Nanobody design against the heme-degrading monooxygenase HmoA

The target was HmoA from Actinomycetes: MALEIALIDVVAGQEEAFEAAYREARRQLTAAGALSIRMTRGIETPTRFVLLVEWDSVETHEAFRAGEGFPIWRGLIGPHFANAPHVEHFNDVEG

The starting nanobody, numbered sequentially along its chain: QVQLVESGGGVVQTGDSLMLSCTVSGHISRLGFIGWFRQTPRKQREFVAAIAVGVDVTIYGNSVKGRFTVSRDNAKNMVYLRMNSLKPEDTAVYFCAVLGPDGWAIKPADSWDYWGQGTQVTVSS

A model of the two together, with the target as the first chain:
Amino acid sequence: MALEIALIDVVAGQEEAFEAAYREARRQLTAAGALSIRMTRGIETPTRFVLLVEWDSVETHEAFRAGEGFPIWRGLIGPHFANAPHVEHFNDVEG
Amino acid sequence: QVQLVESGGGVVQTGDSLMLSCTVSGHISRLGFIGWFRQTPRKQREFVAAIAVGVDVTIYGNSVKGRFTVSRDNAKNMVYLRMNSLKPEDTAVYFCAVLGPDGWAIKPADSWDYWGQGTQVTVSS
């Protein structure tokens, strides 16, 4: 199991449009095998969002990025990015 | 190696239509985009439109939405920008560009990897 974290800065004033685009785009993640998806909006910095996606493995996420769903996803939400998102993957810590 | 050559620029009147072409040579990832930017003197390049290489996805800047259409002909390795209802504010040098699979932000010009030399469009009042 791998948790993807994407830190996304959205152009000021486009936050609601970004959220609407995400609601449409998230089915591309589900279709690619995402086990869970959470999108969160910053409280201190409302233009900042964190996407959390659980994948079977990093390989499953990379397969999404190599497939036809990826340009659909990027075409819907990417216009709202103020900069490149920061993306990393994490393992669970037992306990 | 990617090369981009724009053509079709010129001088037109307000309300006219014009079609720009971009000839693309070299390898372009099917996960990428080909797009159009424009620039006036003393301003940064402004995003105009983009089309995905491998899927049917298009993106438009707010100032051109509803007036401009981007399309592609993969057999000819060409991307087109049809510009309708042209206004004097559309006067600019128009550049074709490629965004690779690693470029995440679509509208900032700094995200785009390869650029053409540009073609001038001038819209007279």

All structures and binding outcomes here were computed, not measured.

Grafting Ala52Ser, Lys107Ala and Pro108Ser onto the starting design improved its predicted grip, and all three were kept. In CDR2, Ser52 grazed the target's Pro71. In CDR3, Ala107 retained little of the lysine's contact with target Pro79, and Ser108 gave up a faint touch on target Ala82. Nearby, binder Ile106 gained a backbone-to-backbone hydrogen bond with target Gly78, suggesting that the loop had settled more favorably.

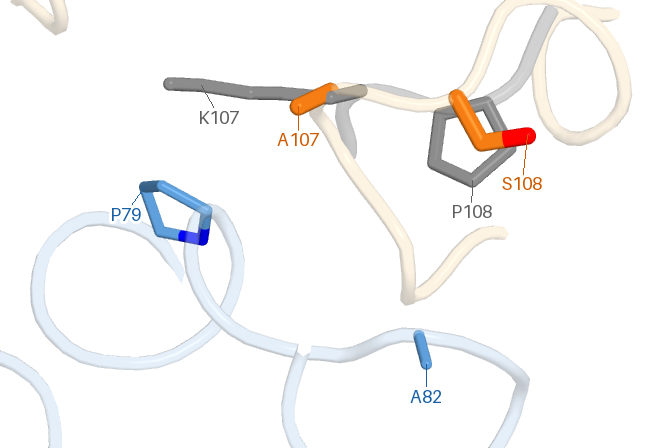
Lys107Ala and Pro108Ser near target Pro79 and Ala82, with old side chains in gray, new ones in orange and target residues in blue. Dashes in these pictures mark polar contacts in a single prediction; some don't hold up in repeat predictions, and the text doesn't count them.

Benchmarked against the best design so far, the variant with Leu31Glu, Ile59His, Pro101Glu and Gly103Trp ranked far lower for predicted binding. It could not be placed reliably on the target. Leu31 in CDR1 had rested against target Ala66 and Pro71, and Ile59 against target Gly75 and Pro79, surfaces that offer little to polar side chains. The backbones of binder Pro101 and Gly103 had hydrogen-bonded to target Arg74, an arrangement that tryptophan might have crowded.

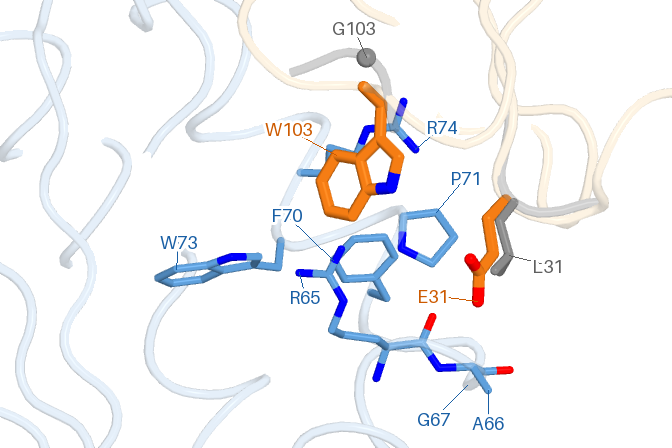
Leu31Glu and Gly103Trp laid onto the earlier pose, near target Arg65, Ala66, Pro71 and Arg74.

For the variant with Arg30Ser, Ser52Leu, Gly100Met and Gly103Pro, the predicted verdict was a severely impaired binder. No dependable complex emerged. Serine could not reproduce the salt bridge from binder Arg30 to target Glu68, and leucine added bulk near target Pro71. Both glycines had bonded to target Arg74 through their backbones. Glycine allows bends that other residues resist, so replacing them may have distorted CDR3.

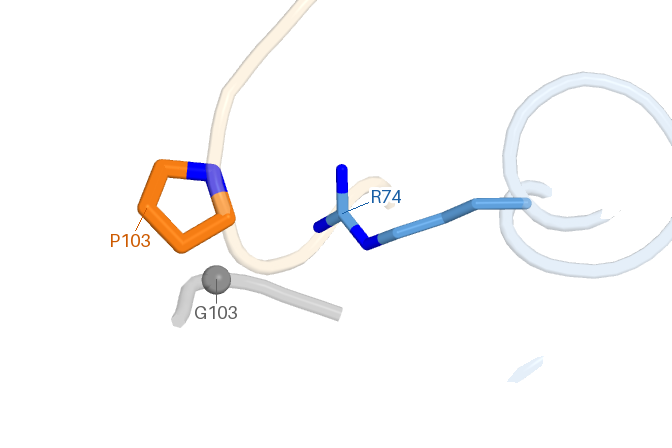
Gly103Pro beside target Arg74.

The changes Gly32Asp, Ser52Ala, Val57Ile and Ala107Lys were together predicted to be strongly destabilizing for binding. Asp32 formed a salt bridge with target Arg74, Ile57 reached target Gly75 as well as Ile72, and Lys107 leaned on target Pro79, while Ala52 lost touch with target Pro71. However, binder Leu31 lost its backbone bond to Arg74 and its contact with target Ala66, and binder Phe33 left Arg74. The new charge pair may have come at the cost of displacing CDR1.

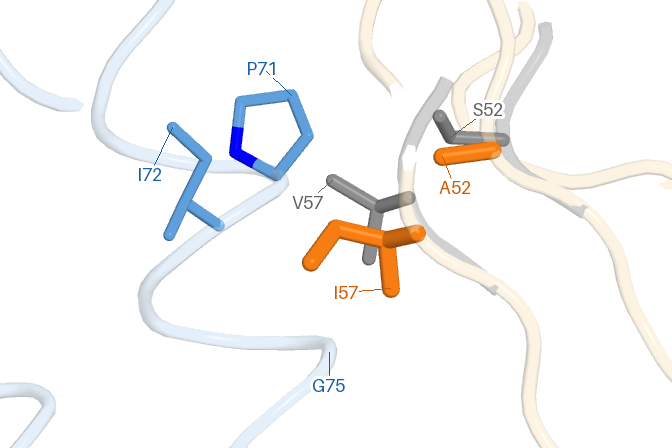
Val57Ile and Ser52Ala near target Pro71, Ile72 and Gly75.

Introducing Val55Phe, Ile59Phe, Leu99Val and Gly103Ile greatly loosened the predicted grip. The binding mode became uncertain. Val55 had sat against target Glu68 and Pro71, and Ile59 against target Gly75 and Pro79, perhaps too closely to admit aromatic rings. Leu99 had only skimmed target Arg74, but Gly103 had bonded to it, and branched isoleucine restricts a backbone far more than glycine does.

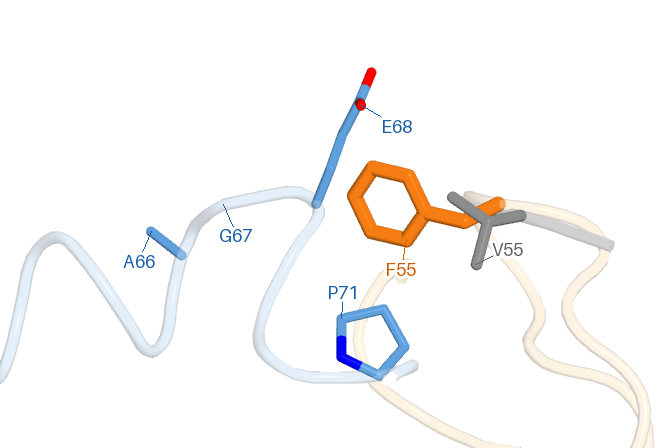
Val55Phe near target Ala66, Gly67, Glu68 and Pro71.

Compared with the best design so far, the variant with Gly32Ala, Phe33Leu, Ser52Leu and Val55Phe ranked much lower in predicted binding. Its position on the target was unresolved. Gly32 and Phe33 had bordered target Arg74, while Ser52 and Val55 had flanked target Pro71. Enlarging both CDR2 residues could have crowded that proline, though the changes could not be separated.

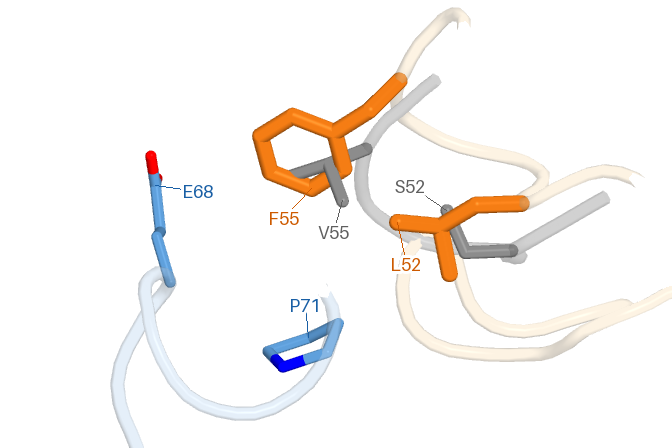
Val55Phe and Ser52Leu near target Glu68 and Pro71.

The variant with Arg30Lys, Phe33Gln, Leu99Phe and Trp104Gln was predicted to be a much poorer binder. It yielded no trustworthy structure of the complex. Lysine preserved the charge that had paired with target Glu68, whereas positions 33 and 99 altered the surroundings of target Arg74. Binder Trp104 had nestled among target Phe70, Trp73, Arg74, Phe81 and Pro85. Smaller, polar glutamine would fill this largely aromatic pocket poorly, making it a plausible culprit.

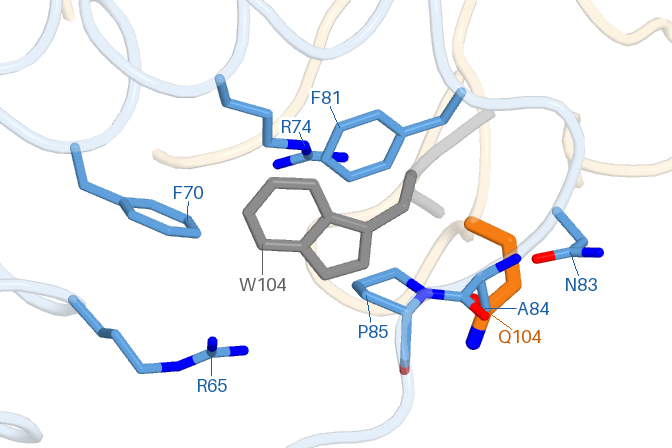
Trp104Gln laid onto the earlier pose, among target Arg65, Phe70, Arg74, Phe81 and Pro85.

Combining Ser52Asp, Leu99Tyr and Ala105Lys was computed to destabilize binding sharply. No convincing docked arrangement was found. Ser52 and Leu99 had made only glancing contacts with target Pro71 and Arg74, respectively. Ala105 had fitted against target Phe81 and Asn83, where a long, charged lysine may have lacked room.

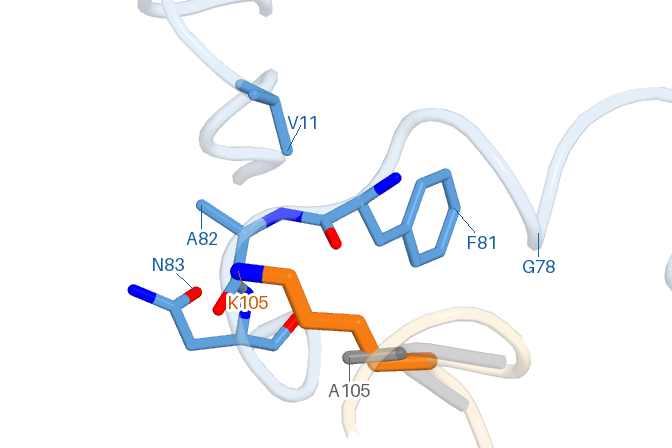
Ala105Lys laid onto the earlier pose, near target Phe81, Ala82 and Asn83.

Grafting Ile59Thr alone onto the best design so far loosened its predicted grip. Threonine still met target Pro79 but no longer reached target Gly75, which binder Phe33 now contacted. A glycine leaves an exposed patch on a helix, and the longer, nonpolar isoleucine probably covered it better.

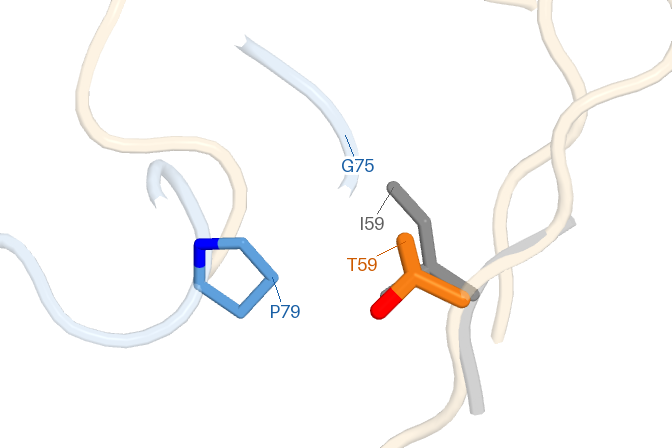
Ile59Thr beside target Gly75 and Pro79.

Set against the best design so far, the variant with Leu31Glu, Gly100Leu, Ala105Val and Ile106Val ranked far lower for expected binding. Its placement was unreliable. Leu31, Gly100 and Ile106 had all engaged target Arg74, with Ile106 also covering target Gly78 and Pro79, while Ala105 had adjoined target Phe81. Disturbing several neighbors of the arginine at once may have undone the fit.

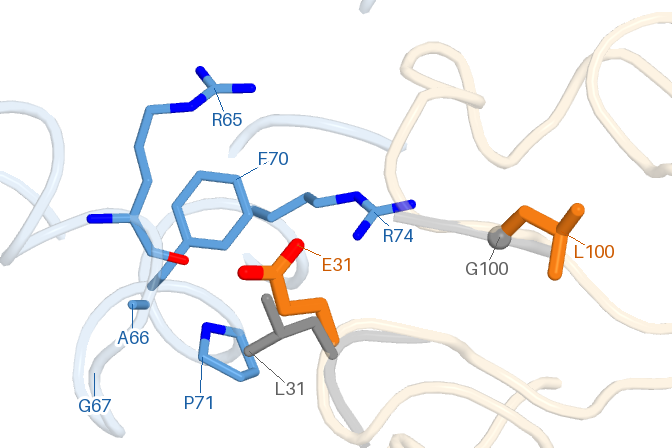
Leu31Glu and Gly100Leu laid onto the earlier pose, near target Ala66, Pro71 and Arg74.

For the variant with Phe33Leu, Ala105Val and Asp110Gly, the prediction was an impaired binder. Leu33 only brushed target Arg74, and position 110 made no lasting target contact in either form. Val105 kept target Asn83 but lost Phe81, and the backbone bond between binder Ile106 and target Gly78 disappeared. The branched valine may have nudged this stretch of CDR3 out of place.

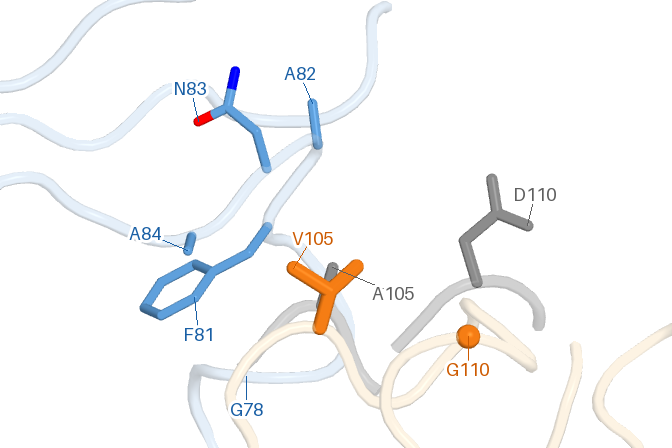
Ala105Val and Asp110Gly, with target Gly78, Phe81, Ala82 and Asn83.

The changes Thr58Lys and Ser108Gln were predicted to stabilize binding, and both were carried forward. Position 58 stayed clear of the target, but the longer Gln108 reached lightly to target Val11, Phe81 and Ala82. Binder Asp102 gained a salt bridge with target Arg65, and binder Ala107 settled against target Pro79. The benefit may thus have come partly from indirect adjustments in CDR3.

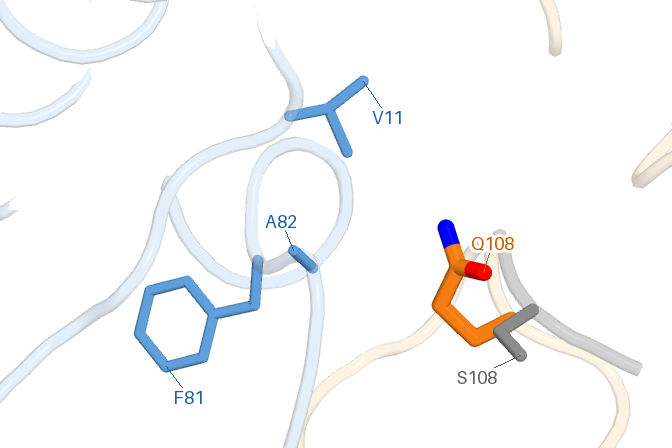
Ser108Gln near target Val11, Phe81 and Ala82.

Adding Leu99Ile, Pro101Val, Asp102Leu and Ile106Arg greatly weakened the modelled grip. The complex could not be modelled with confidence. Leu99 had been peripheral, but Pro101 had bonded to target Arg74, and leucine could not replace the charge pairing of Asp102 with target Arg65. Arginine at 106 also put a positive charge where isoleucine had lain against target Arg74, inviting repulsion.

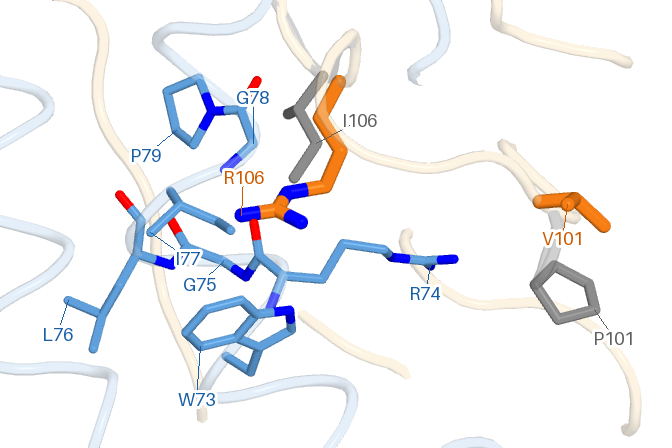
Ile106Arg and Pro101Val laid onto the earlier pose, near target Arg74, Gly75, Gly78 and Pro79.

Benchmarked against the best design so far, the Val57Met variant ranked higher for predicted binding and replaced it. Valine had contacted target Ile72, whereas methionine lay over target Gly75 and Leu76, a turn farther along the helix. Its long, flexible, nonpolar side chain probably suited that shallow surface. Because it came alone, this change could be credited with the gain.

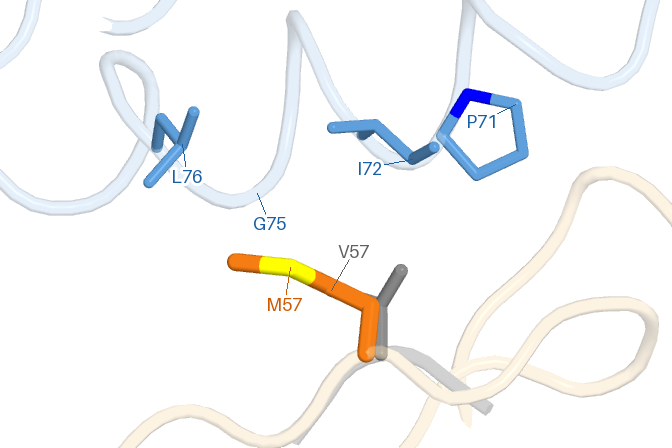
Val57Met near target Pro71, Ile72, Gly75 and Leu76.

The Gln108Lys variant was predicted to be a roughly equivalent binder, so glutamine stayed. Lysine still grazed target Phe81 and Ala82 but lost Val11, while binder Met57 picked up target Ile72. This edge of the interface apparently accepted a long polar side chain with or without a positive charge.

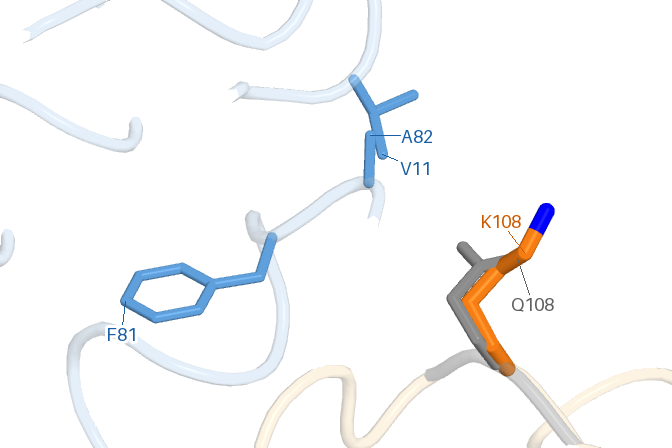
Gln108Lys near target Val11, Phe81 and Ala82.

Together, Arg30Ser, Leu31Asn, Gly32Asp and Ala105Val were predicted to be highly destabilizing for binding. Ser30 dropped a by now faint contact with target Glu68, and Asp32 merely skimmed target Arg74. Asn31 traded nonpolar contacts for hydrogen bonds to the backbone of target Arg65 and Ala66. As before, Val105 lost target Phe81 and binder Ile106 lost its bond to target Gly78; binder Ala107 also left target Pro79. The new hydrogen bonds seemingly could not offset a loosened CDR3.

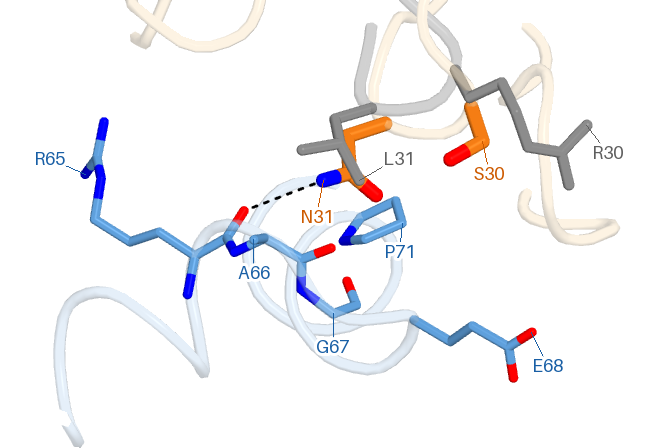
Leu31Asn and Arg30Ser near target Arg65, Ala66, Glu68 and Pro71.

Grafting Arg30Ser, Leu31Asn, Met57Phe and Gln108Ala onto the best design so far loosened its predicted grip. Phe57 spanned target Ile72, Gly75 and Leu76, but Ser30 and Ala108 had no stable contacts. Asn31 bonded to the backbone of target Arg65 while again giving up leucine's nonpolar contacts with target Ala66 and Pro71, a possible source of the decline.

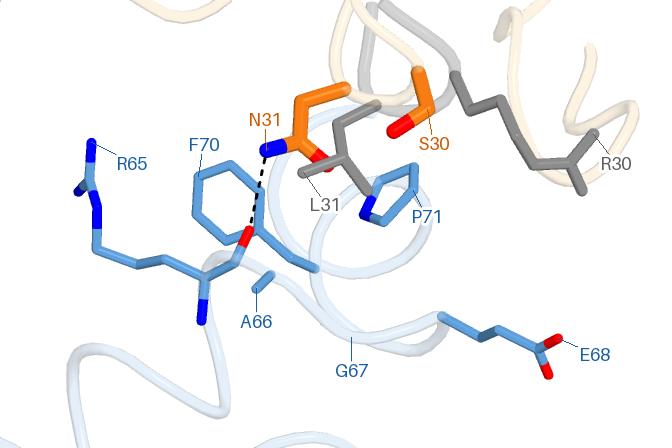
Leu31Asn and Arg30Ser near target Arg65, Ala66, Glu68, Phe70 and Pro71.

Measured against the best design so far, the variant with Leu31Trp, Ile59Val, Asp102Tyr and Ile106Thr ranked far lower in predicted binding. Trp31 spread across target Ala66, Gly67, Glu68 and Pro71, and Val59 kept isoleucine's partners. But Tyr102 forfeited the salt bridge with target Arg65, and Thr106, though still bonded to target Gly78, no longer lay against target Arg74. These CDR3 losses may have outweighed the broader CDR1 contact.

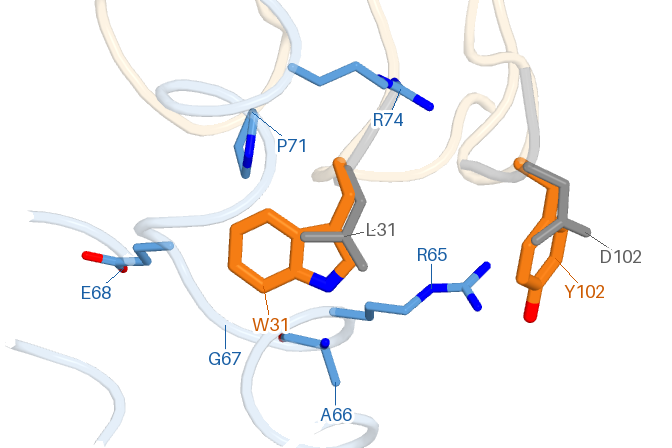
Leu31Trp and Asp102Tyr near target Arg65, Ala66, Glu68, Pro71 and Arg74.

For the variant with Arg30Ser, Gly32Ser, Phe33Leu and Ser52Ala, the predicted verdict was an improved binder, and all four changes were kept. Ser30 and Ala52 made no lasting contacts, and Ser32 grazed target Arg74 as glycine had. Leu33 also only grazed Arg74, giving up phenylalanine's contacts with target Pro71 and Gly75. Binder Pro101 lost its bond to Arg74, while binder Gln108 sat more firmly on target Ala82. These contacts did not explain the gain.

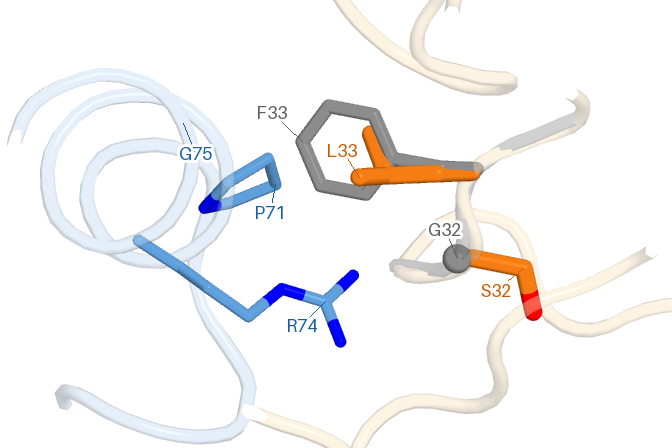
Phe33Leu and Gly32Ser near target Pro71, Arg74 and Gly75.

That variant was the best overall, with a confidently modelled interface and far better predicted binding than the start. It carried Arg30Ser, Gly32Ser, Phe33Leu, Val57Met, Thr58Lys, Lys107Ala and Pro108Gln, with position 52 back at alanine.

Its sequence was: QVQLVESGGGVVQTGDSLMLSCTVSGHISSLSLIGWFRQTPRKQREFVAAIAVGVDMKIYGNSVKGRFTVSRDNAKNMVYLRMNSLKPEDTAVYFCAVLGPDGWAIAQADSWDYWGQGTQVTVSS

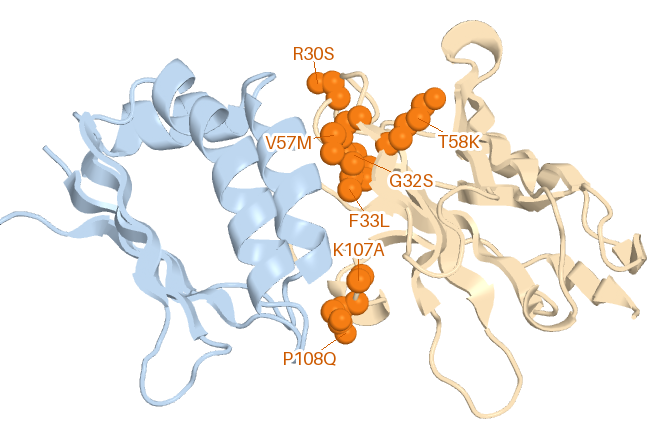
The whole final complex, with the target in pale blue, the binder in pale orange and side chains that differ from the start as orange spheres.

The predictions favored a binder that surrounded target Arg74 with backbone hydrogen bonds from Leu31, Gly100 and Gly103. In CDR3 they favored Trp104 in the target's aromatic pocket, an acidic residue at 102 facing target Arg65, a small Ala105 beside target Phe81, and Ile106 lying along the helix with its backbone bonded to target Gly78. Nonpolar binder side chains covered the other helical surfaces: Leu31 and Val55 at Pro71, Met57 over Gly75 and Leu76, and Ile59 over Gly75 and Pro79. Binder position 108 accepted glutamine or lysine, and neither Arg30 nor Phe33 was essential.

The predictions disfavored threonine at binder position 59 and, on the weaker evidence of combined changes, replacing Gly100 or Gly103, enlarging Ala105, putting aspartate at 32, or making positions 31, 104 or 106 polar. Extra contacts did not by themselves improve predicted binding, and the designs that advanced all kept the core of CDR3 seated against the target.